Mutating an antibody Fv against a desulfoferrodoxin domain

The target is the desulfoferrodoxin ferrous iron-binding domain-containing protein from Methermicoccus shengliensis: MVDAVLKKVNRPTGELNDFQKKHIPVIDAPERVRADEAFEVSVTVGEWVKHPNELGHFIEWIELYCGDVLLTRADLGPVLADPKVVFRIRLDESGTLRAVAKCNLHGVWESTKEIAVE

The starting Fv, numbered sequentially along each chain, is: VH: QVQLQQSGAELVKPGASVKISCKASGVSITDHTINWVKQRPGKGLEWIGQILAKRDLKNYNGKFKGKATLTADKSSSTAYMQLSSLSSEDSAVYFCARSYYSDDGTYLDYWGQGTSVTVSS VL: DIQMTQTTSSLSASLGDRVTISCRASQDIDKFLNWYQQKPDGTVKLLIYYTDKLHSGVPSRFSGSGSGTDYSLTISNLEQEDIATYFCQQQYRSPYTFGGGTKLEIK

The two are predicted to dock like this:
């Protein structure tokens, strides 16, 4: 299991087990926003089942994309930084928000949320 | 066989310093943290801090910042804790213990035998 | 800091009894709760991690349960070798604090 999770970007669907729930980023964002008007997006790893936050086991970073475009990234230190980040962004067209996060032991994990721009 | 062997008992005067060693055998200390725990006579356990030698990272209980200093020697697989400015409240048994990082959580799977420190007034 | 409370400091029980030791956290620790056994000679070993996962080699008469702030260790069919002090420890957030311990004696 550990080897397989390191070899890909993990995008589990359906009913998740606890290991997947610990790692899947959760996007909290408005369903609709106005074009070019700033709004907040929060991304949390461990929302469903808490992820460890130890010197040797932690979430290293969280990235936010819209489609293929990187919007922002937060690098996290162990222990002192919880894996919840609030980003302030603007969009000019509808798309798919993609949150990507890395665990130092268990690889890279992604979730998505559709967002409408009016 | 993993084993943590601590240095022997210490009898020291107030104001002095002491350095306790914790030698790992059967495994290198590089990939796991070594934790230090205090137990005063008839009392519970207090977590002091930890060191991850591979990355030279330390994490202290704020109560012990300035009291305890954690170091490690990777080549000898030995962790150290120095206690400074000793007082009677520092009289205790001190344990080292190794963290293990499982999928479900972290725990202390191997403990040293403990080192008794007695501060005589 | 997260405080861990074991309200019962000592227990007496008979061989073959079932005993339950309680541990309460000052805030939700999301099941990051371990149990340790300290024998009278001072040696410490892990029994249970992540609330209810039994460490390798630990007898199945030991079990753990709990969530949120309330946790317990249960020892069924008490044996002479179970004379020890039992500590809970949260591993949710540094500093990784211990409960005050519960000393178990066989009467």
């Amino acid at each position: 299991m550990v080897d397989a999770v390191l070899k890909k970007v993990n995008r589990p669907t359906g009913e998740l087990n606890d290991f997947q729930k610990k790692h899947i980023p959760v996007i909290d964002a408005p369903e609709r926003v106005r074009a070019d008007e700033a709004f907040e997006v929060s991304v949390t790893v461990g929302e469903w089942v808490k992820h460890p936050n130890e010197l040797g086991h932690f979430i290293e970073w969280i990235e936010l994309y819209c489609g293929d475009v990187l919007l922002t990234r937060a690098d996290l230190g162990p222990v002192l930084a919880d894996p919840k980040v609030v980003f302030r962004i603007r969009l000019d067209e509808s798309g798919t928000l993609r949150a990507v996060a890395k665990c130092n032991l268990h690889g890279v994990w992604e979730s998505t949320k559709e967002i409408a721009v009016e | 066989q993993v084993q943590l062997q601590q240095s022997g008992a210490e009898l020291v005067k107030p104001g002095a310093s002491v350095k306790i060693s914790c030698k790992a055998s059967g495994v290198s200390i590089t990939d796991h943290t070594i934790n230090w725990v205090k137990q005063r006579p008839g009392k519970g356990l207090e977590w002091i801090g930890q060191i991850l030698a591979k990355r030279d990272l330390k994490n202290y209980n704020g109560k012990f910042k300035g009291k305890a200093t954690l170091t490690a020697d990777k080549s000898s697989s030995t962790a150290y804790m120095q206690l400074s400015s000793l007082s009677s409240e520092d009289s205790a048994v001190y344990f080292c213990a190794r963290s293990y990082y499982s999928d479900d959580g972290t725990y202390l799977d191997y403990w040293g035998q403990g080192t008794s420190v007695t501060v005589s007034s | 800091d997260i405080q861990m409370t074991q309200t019962t400091s000592s227990l007496s029980a008979s061989l073959g009894d079932r005993v339950t030791i309680s541990c309460r956290a000052s805030q939700d620790i999301d099941k990051f709760l371990n149990w340790y056994q300290q024998k009278p000679d001072g040696t410490v070993k892990l029994l249970i991690y992540y609330t209810d996962k039994l460490h390798s080699g630990v007898p199945s008469r030991f079990s753990g349960s709990g969530s949120g702030t309330d946790y317990s260790l249960t020892i069924s069919n008490l044996e002479q070798e179970d004379i020890a002090t039992y500590f809970c420890q949260q591993q949710y957030r540094s500093p990784y604090t211990f409960g005050g311990g519960t000393k178990l004696e066989i009467k």

All structures here are computer models, and the binding outcomes are predicted from them rather than measured.

Owing to heavy D103P and light D30Y, the complex is predicted to strengthen greatly. In CDR-H3, heavy D103 lies against target F19 and hydrogen-bonds to target H106. Proline trades that bond for packing on both rings and keeps the backbone hydrogen bond to target K22. In CDR-L1, light Y30 rests on target K50 as the aspartate did, while light Q91 stops packing on target E54. A rigid, nonpolar proline plausibly suits the two rings, and tyrosine offers a broad face to the lysine, but neither can be credited separately. This variant becomes the reference, the design on which new mutations are made.

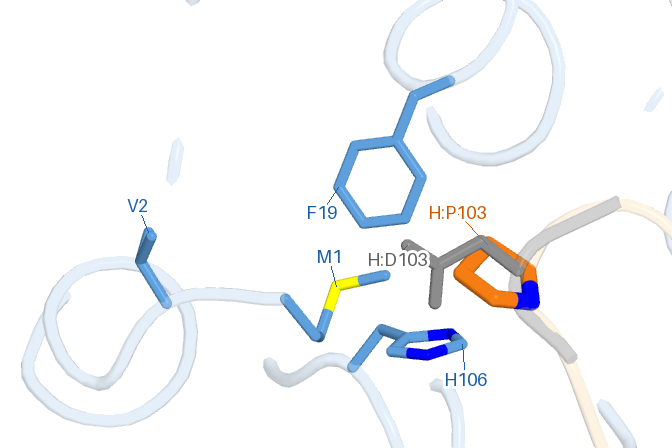
Heavy D103P near target F19 and H106, with the old side chain in gray, the new one in orange and target residues in blue. These views use one predicted model apiece and draw its polar contacts as dashes; the text goes by what most predictions agree on, which may be fewer bonds.

For heavy Y101R with light Y96D, the takeaway is that predicted binding deteriorates sharply. Heavy Y101 in CDR-H3 lies across target E54, G56, H57 and L105 and hydrogen-bonds to the G56 backbone. Light Y96 in CDR-L3 both touches and hydrogen-bonds to target E54. The variant has no reliable modeled pose, so its contacts are unknown. Losing both rings, and putting an acid near a glutamate, are reasonable suspects.

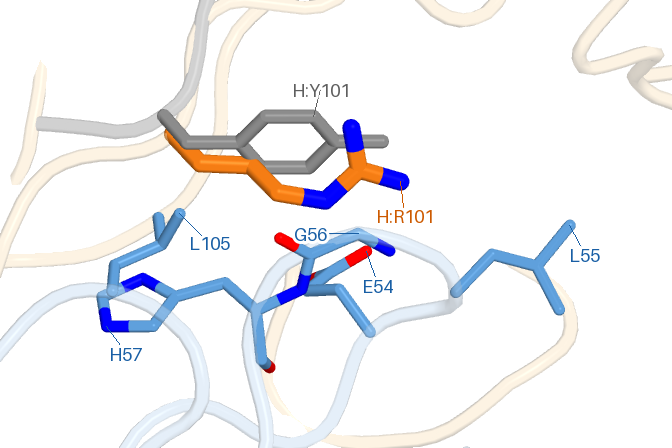
Heavy Y101R, laid onto the reference pose, with target E54, L55, G56, H57 and L105.

The variant with heavy Y101R, heavy P103S and light Q91N is a much worse predicted binder than the reference. Again the model cannot place the antibody with confidence. The mutations replace the tyrosine on the target's E54–H57 loop, the proline on target F19 and H106, and a CDR-L3 glutamine that hydrogen-bonds to target E54. Arginine at heavy 101 has now lost twice, though never alone.

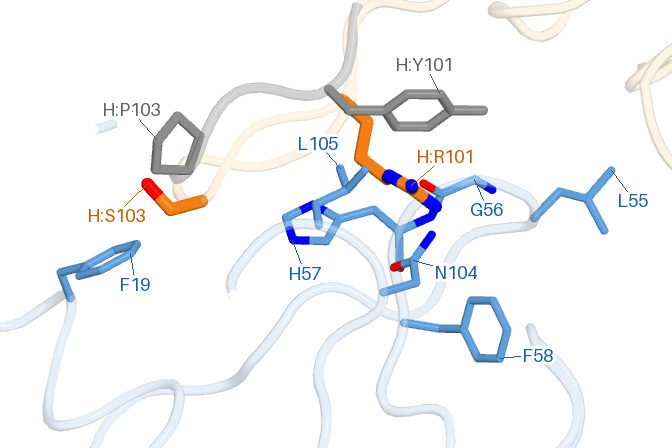
Heavy Y101R and P103S, laid onto the reference pose, with target F19, G56, H57 and L105 among the residues drawn.

Heavy L52F with light Y30D may render the antibody less potent than the reference, according to the prediction. Heavy L52 in CDR-H2 sits against target L55, which the phenylalanine only grazes, so a larger hydrophobic side chain does not guarantee more contact. The restored light D30 still touches target K50. Either the poorer leucine contact or the loss of the tyrosine could be responsible.

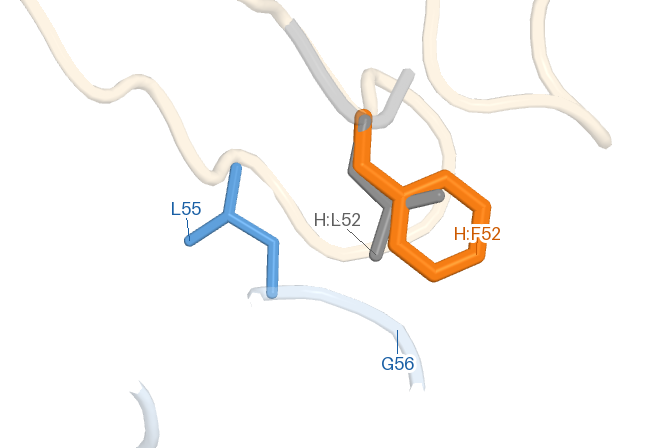
Heavy L52F beside target L55 and G56.

Against the reference, heavy T33D, R55K and S99G likely win on predicted binding. Heavy T33 in CDR-H1 only brushes target L55, and the new aspartate sits near target E54, a pairing that would normally repel. Heavy 55 in CDR-H2 gives up a faint contact with target F58, and heavy 99 in CDR-H3 makes no lasting contact before or after. These changes do not explain the gain. However, heavy S102 acquires a backbone hydrogen bond to target H57, perhaps because the glycine lets CDR-H3 settle differently. All three mutations pass into the new reference.

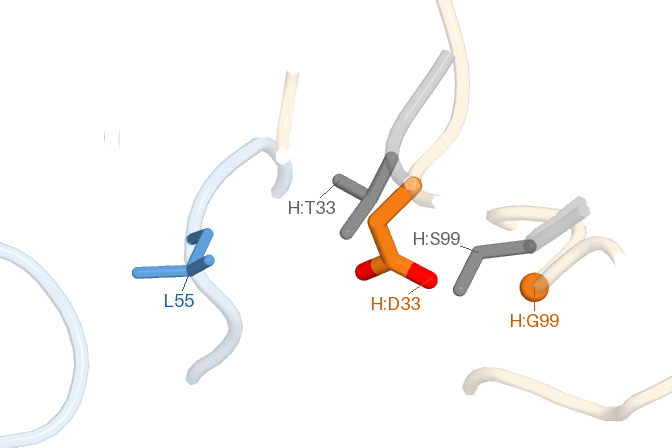
Heavy T33D and S99G, shown with target L55.

With heavy L52D, heavy Y101Q and light F32L, the complex is predicted to weaken greatly. No dependable pose emerges. In the reference, these positions cover target L55, the E54–H57 loop and, through light F32 in CDR-L1, target K50 and P52. Swapping a leucine for a charge while removing two aromatic rings probably strips away too much packing surface.

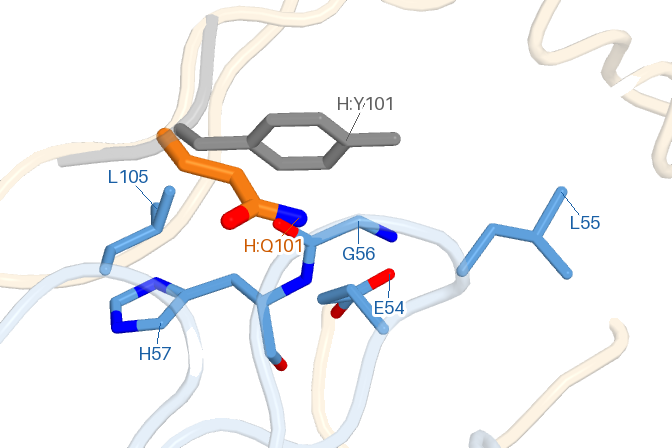
Heavy Y101Q, laid onto the reference pose, with target E54, L55, G56, H57 and L105.

The takeaway for heavy L52G with S102D is a steep fall in predicted binding. Glycine has no side chain to offer target L55 and hardly reaches it. Heavy D102 loses the serine's backbone hydrogen bond to target H57, and the antibody shifts on the target. Both contacts may help hold it in position.

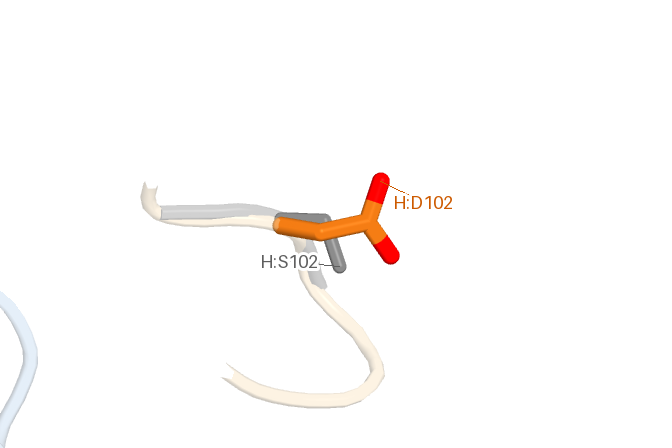
Heavy S102D, with no target residue close enough to be drawn.

The variant carrying heavy L52M and S102Y is expected to bind far worse than the reference. Methionine keeps the contact with target L55 and extends to G56, and heavy Y102 retains the backbone hydrogen bond to target H57. The visible cost is that heavy Y101 no longer packs on H57. Bulkier neighbors may nudge it out of place, but the contacts account poorly for so large a drop.

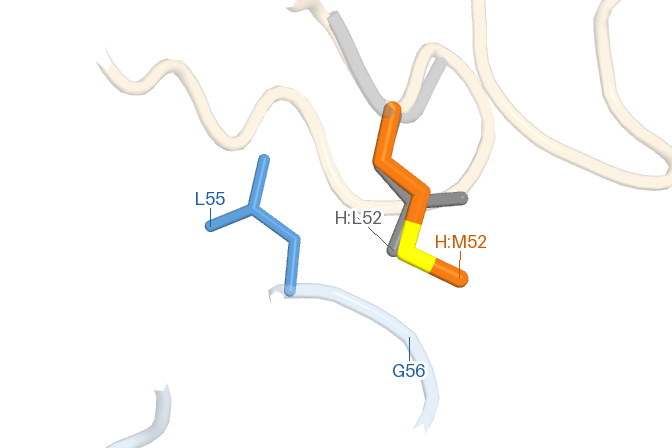
Heavy L52M beside target L55 and G56.

Heavy P103V, heavy G105S and light Y96E may leave the antibody far less potent in the model. The pose is too uncertain to read. Valine lacks the ring that proline sets against target F19 and H106, and serine adds a side chain where heavy G105 skims target P52. Glutamate at light 96 replaces a hydrogen-bond partner of target E54 with a like charge. As with aspartate there, repulsion is a plausible contributor.

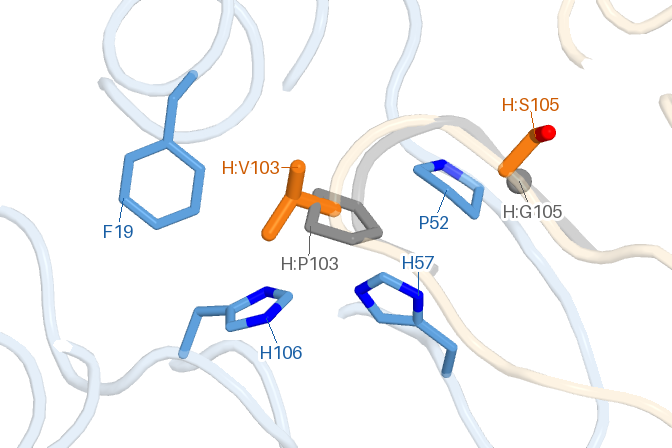
Heavy P103V and G105S with target F19, P52, H57 and H106.

Compared with the reference, heavy T106S, heavy L108F and light Q91K likely win on predicted binding. Heavy T106 in CDR-H3 simply packs on target E54, whereas serine hydrogen-bonds to it through both backbone and side chain. Light Q91, by now scarcely in contact with E54, becomes a lysine that forms a salt bridge with it. Light Y96 loses its hydrogen bond to E54, and heavy 108 stays without a stable target contact. The likeliest reading is that the glutamate now has better-matched partners. This variant is the new reference.

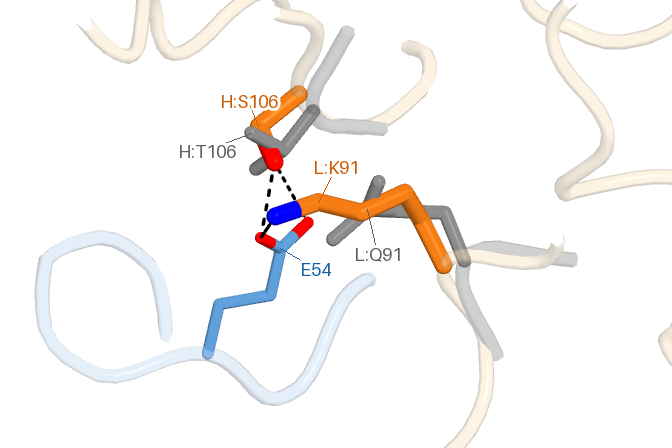
Heavy T106S and light Q91K around target E54.

As a result of heavy K58T, heavy Y101M and light S94T, the modeled complex weakens. Heavy 58 in CDR-H2 and light 94 in CDR-L3 remain on the fringes of target L55 and V79, respectively. Methionine at heavy 101 keeps only the contact with target G56, losing the packing on E54 and H57 and the hydrogen bond to the G56 backbone. This points to the tyrosine as the main loss, since methionine has neither its flat ring nor its hydroxyl.

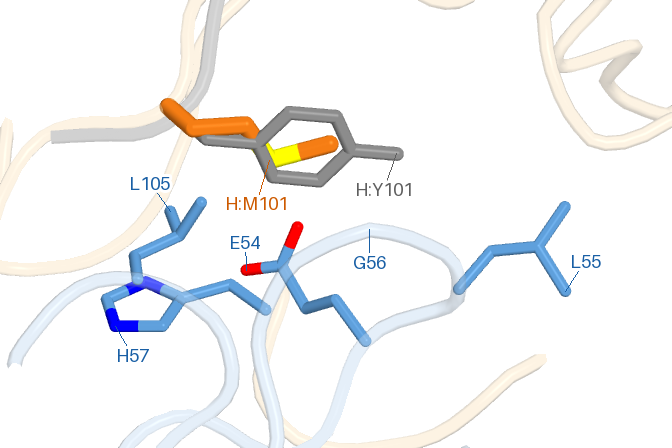
Heavy Y101M with target E54, L55, G56, H57 and L105.

For heavy L57Y, Y101W and D104Q, the takeaway is that predicted binding deteriorates badly. Heavy Y57 in CDR-H2 stays on target L55 and also reaches P78. Tryptophan preserves the packing at heavy 101, but not the hydrogen bond to target G56. Neutral heavy Q104 cannot keep the aspartate's salt bridge with target K22, and heavy S106 loses its backbone bond to target E54. The added packing apparently fails to repay these polar losses.

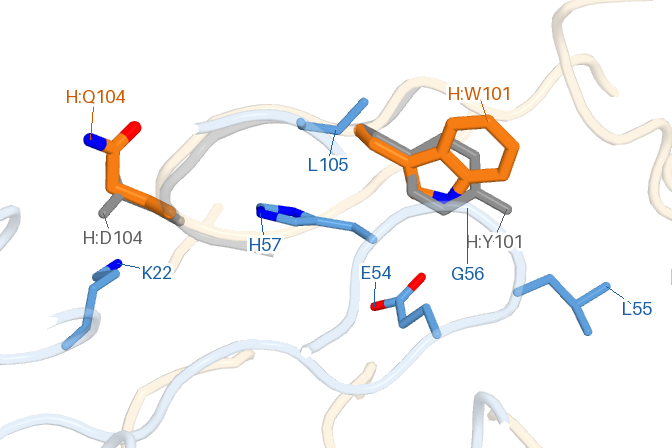
Heavy Y101W and D104Q with target K22, E54, G56 and H57 among the residues drawn.

The variant combining heavy P103Y, light Y30D and light S94I is a far poorer predicted binder than the reference. Heavy Y103 still packs on target F19 and H106 and adds a hydrogen bond to target D3, but the backbone bond to target K22 disappears. Light D30 stays on target K50, and light I94 now presses against target V79. At target E54, light Y96 regains its hydrogen bond, while heavy S106 exchanges its backbone bond for packing. The lost backbone bonds or the lost light Y30 may outweigh the new contacts.

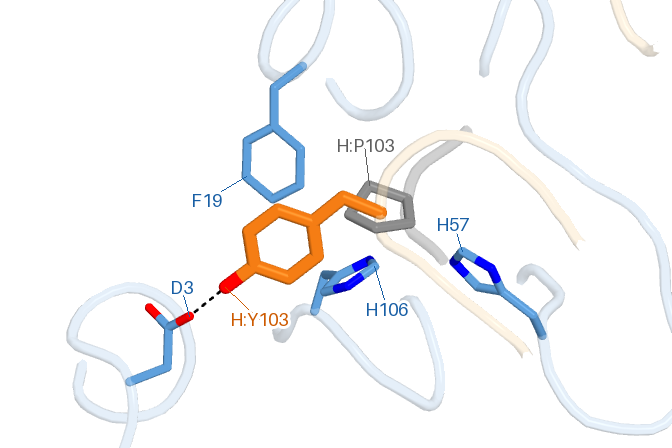
Heavy P103Y with target D3, F19, H57 and H106.

Heavy Y101H with G105W may make the antibody much less potent than the reference, by the model's estimate. Histidine covers target E54, G56, H57 and L105 but makes no hydrogen bond to G56. Heavy G105 skims target P52 and E54, whereas the tryptophan finds no consistent contact. Heavy L52 also comes off target L55, and heavy S102 and S106 lose their backbone bonds to target H57 and E54. Such scattered losses suggest that CDR-H3 has been distorted, possibly by bulk in place of glycine.

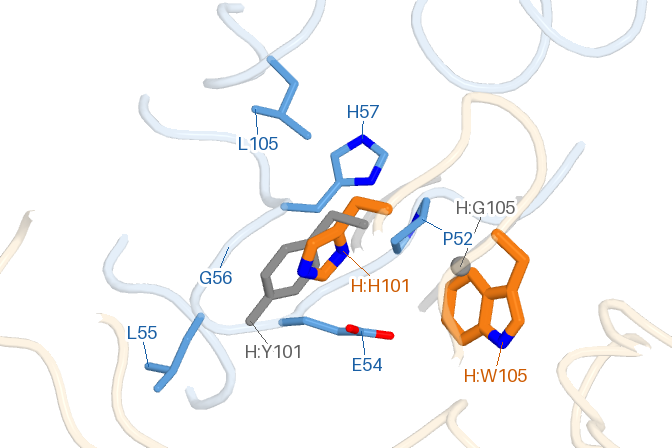
Heavy Y101H and G105W with target P52, E54, G56 and H57 among the residues drawn.

The best design overall carries heavy T33D, R55K, S99G, D103P, T106S and L108F with light D30Y and Q91K. Its interface is modeled with confidence, and it is predicted to bind far better than the starting Fv.

Its sequence is: VH: QVQLQQSGAELVKPGASVKISCKASGVSITDHDINWVKQRPGKGLEWIGQILAKKDLKNYNGKFKGKATLTADKSSSTAYMQLSSLSSEDSAVYFCARGYYSPDGSYFDYWGQGTSVTVSS VL: DIQMTQTTSSLSASLGDRVTISCRASQDIYKFLNWYQQKPDGTVKLLIYYTDKLHSGVPSRFSGSGSGTDYSLTISNLEQEDIATYFCQQKYRSPYTFGGGTKLEIK

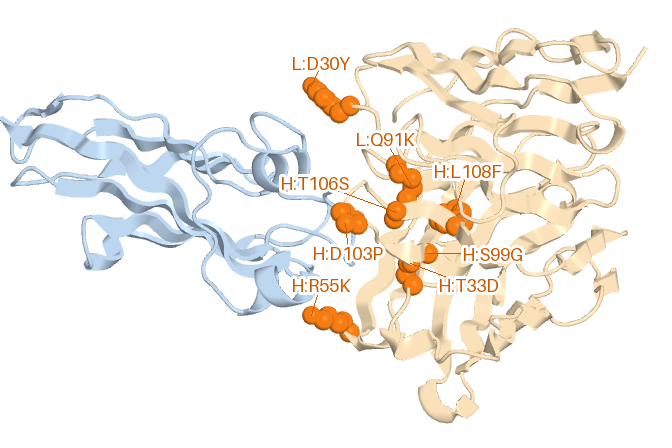
The whole final complex, with the target in pale blue, the antibody in pale orange and side chains that differ from the start as orange spheres.

The predictions favor a binder that closely fits the target's loop from K50 to H57. Heavy 101 appears to need both a ring and a hydrogen bond to the target G56 backbone, which only tyrosine supplies among the residues tried. Target E54 suits a positive charge at light 91 and a small hydrogen-bond donor at heavy 106. Target L55 is held by heavy Q50, L52, L57 and N59, with leucine preferred at 52, while aromatic light Y30 and F32 cover target K50 and P52 between them. Beyond that loop, the favored design sets heavy P103 against target F19 and H106, and pairs heavy D104 with target K22 and light R93 with target D82.

The models argue against acids at light 96, larger residues at heavy 102 and 105, and gaining packing at the expense of the CDR-H3 hydrogen bonds and salt bridge. Because every variant combines mutations, these preferences for individual positions remain inferences.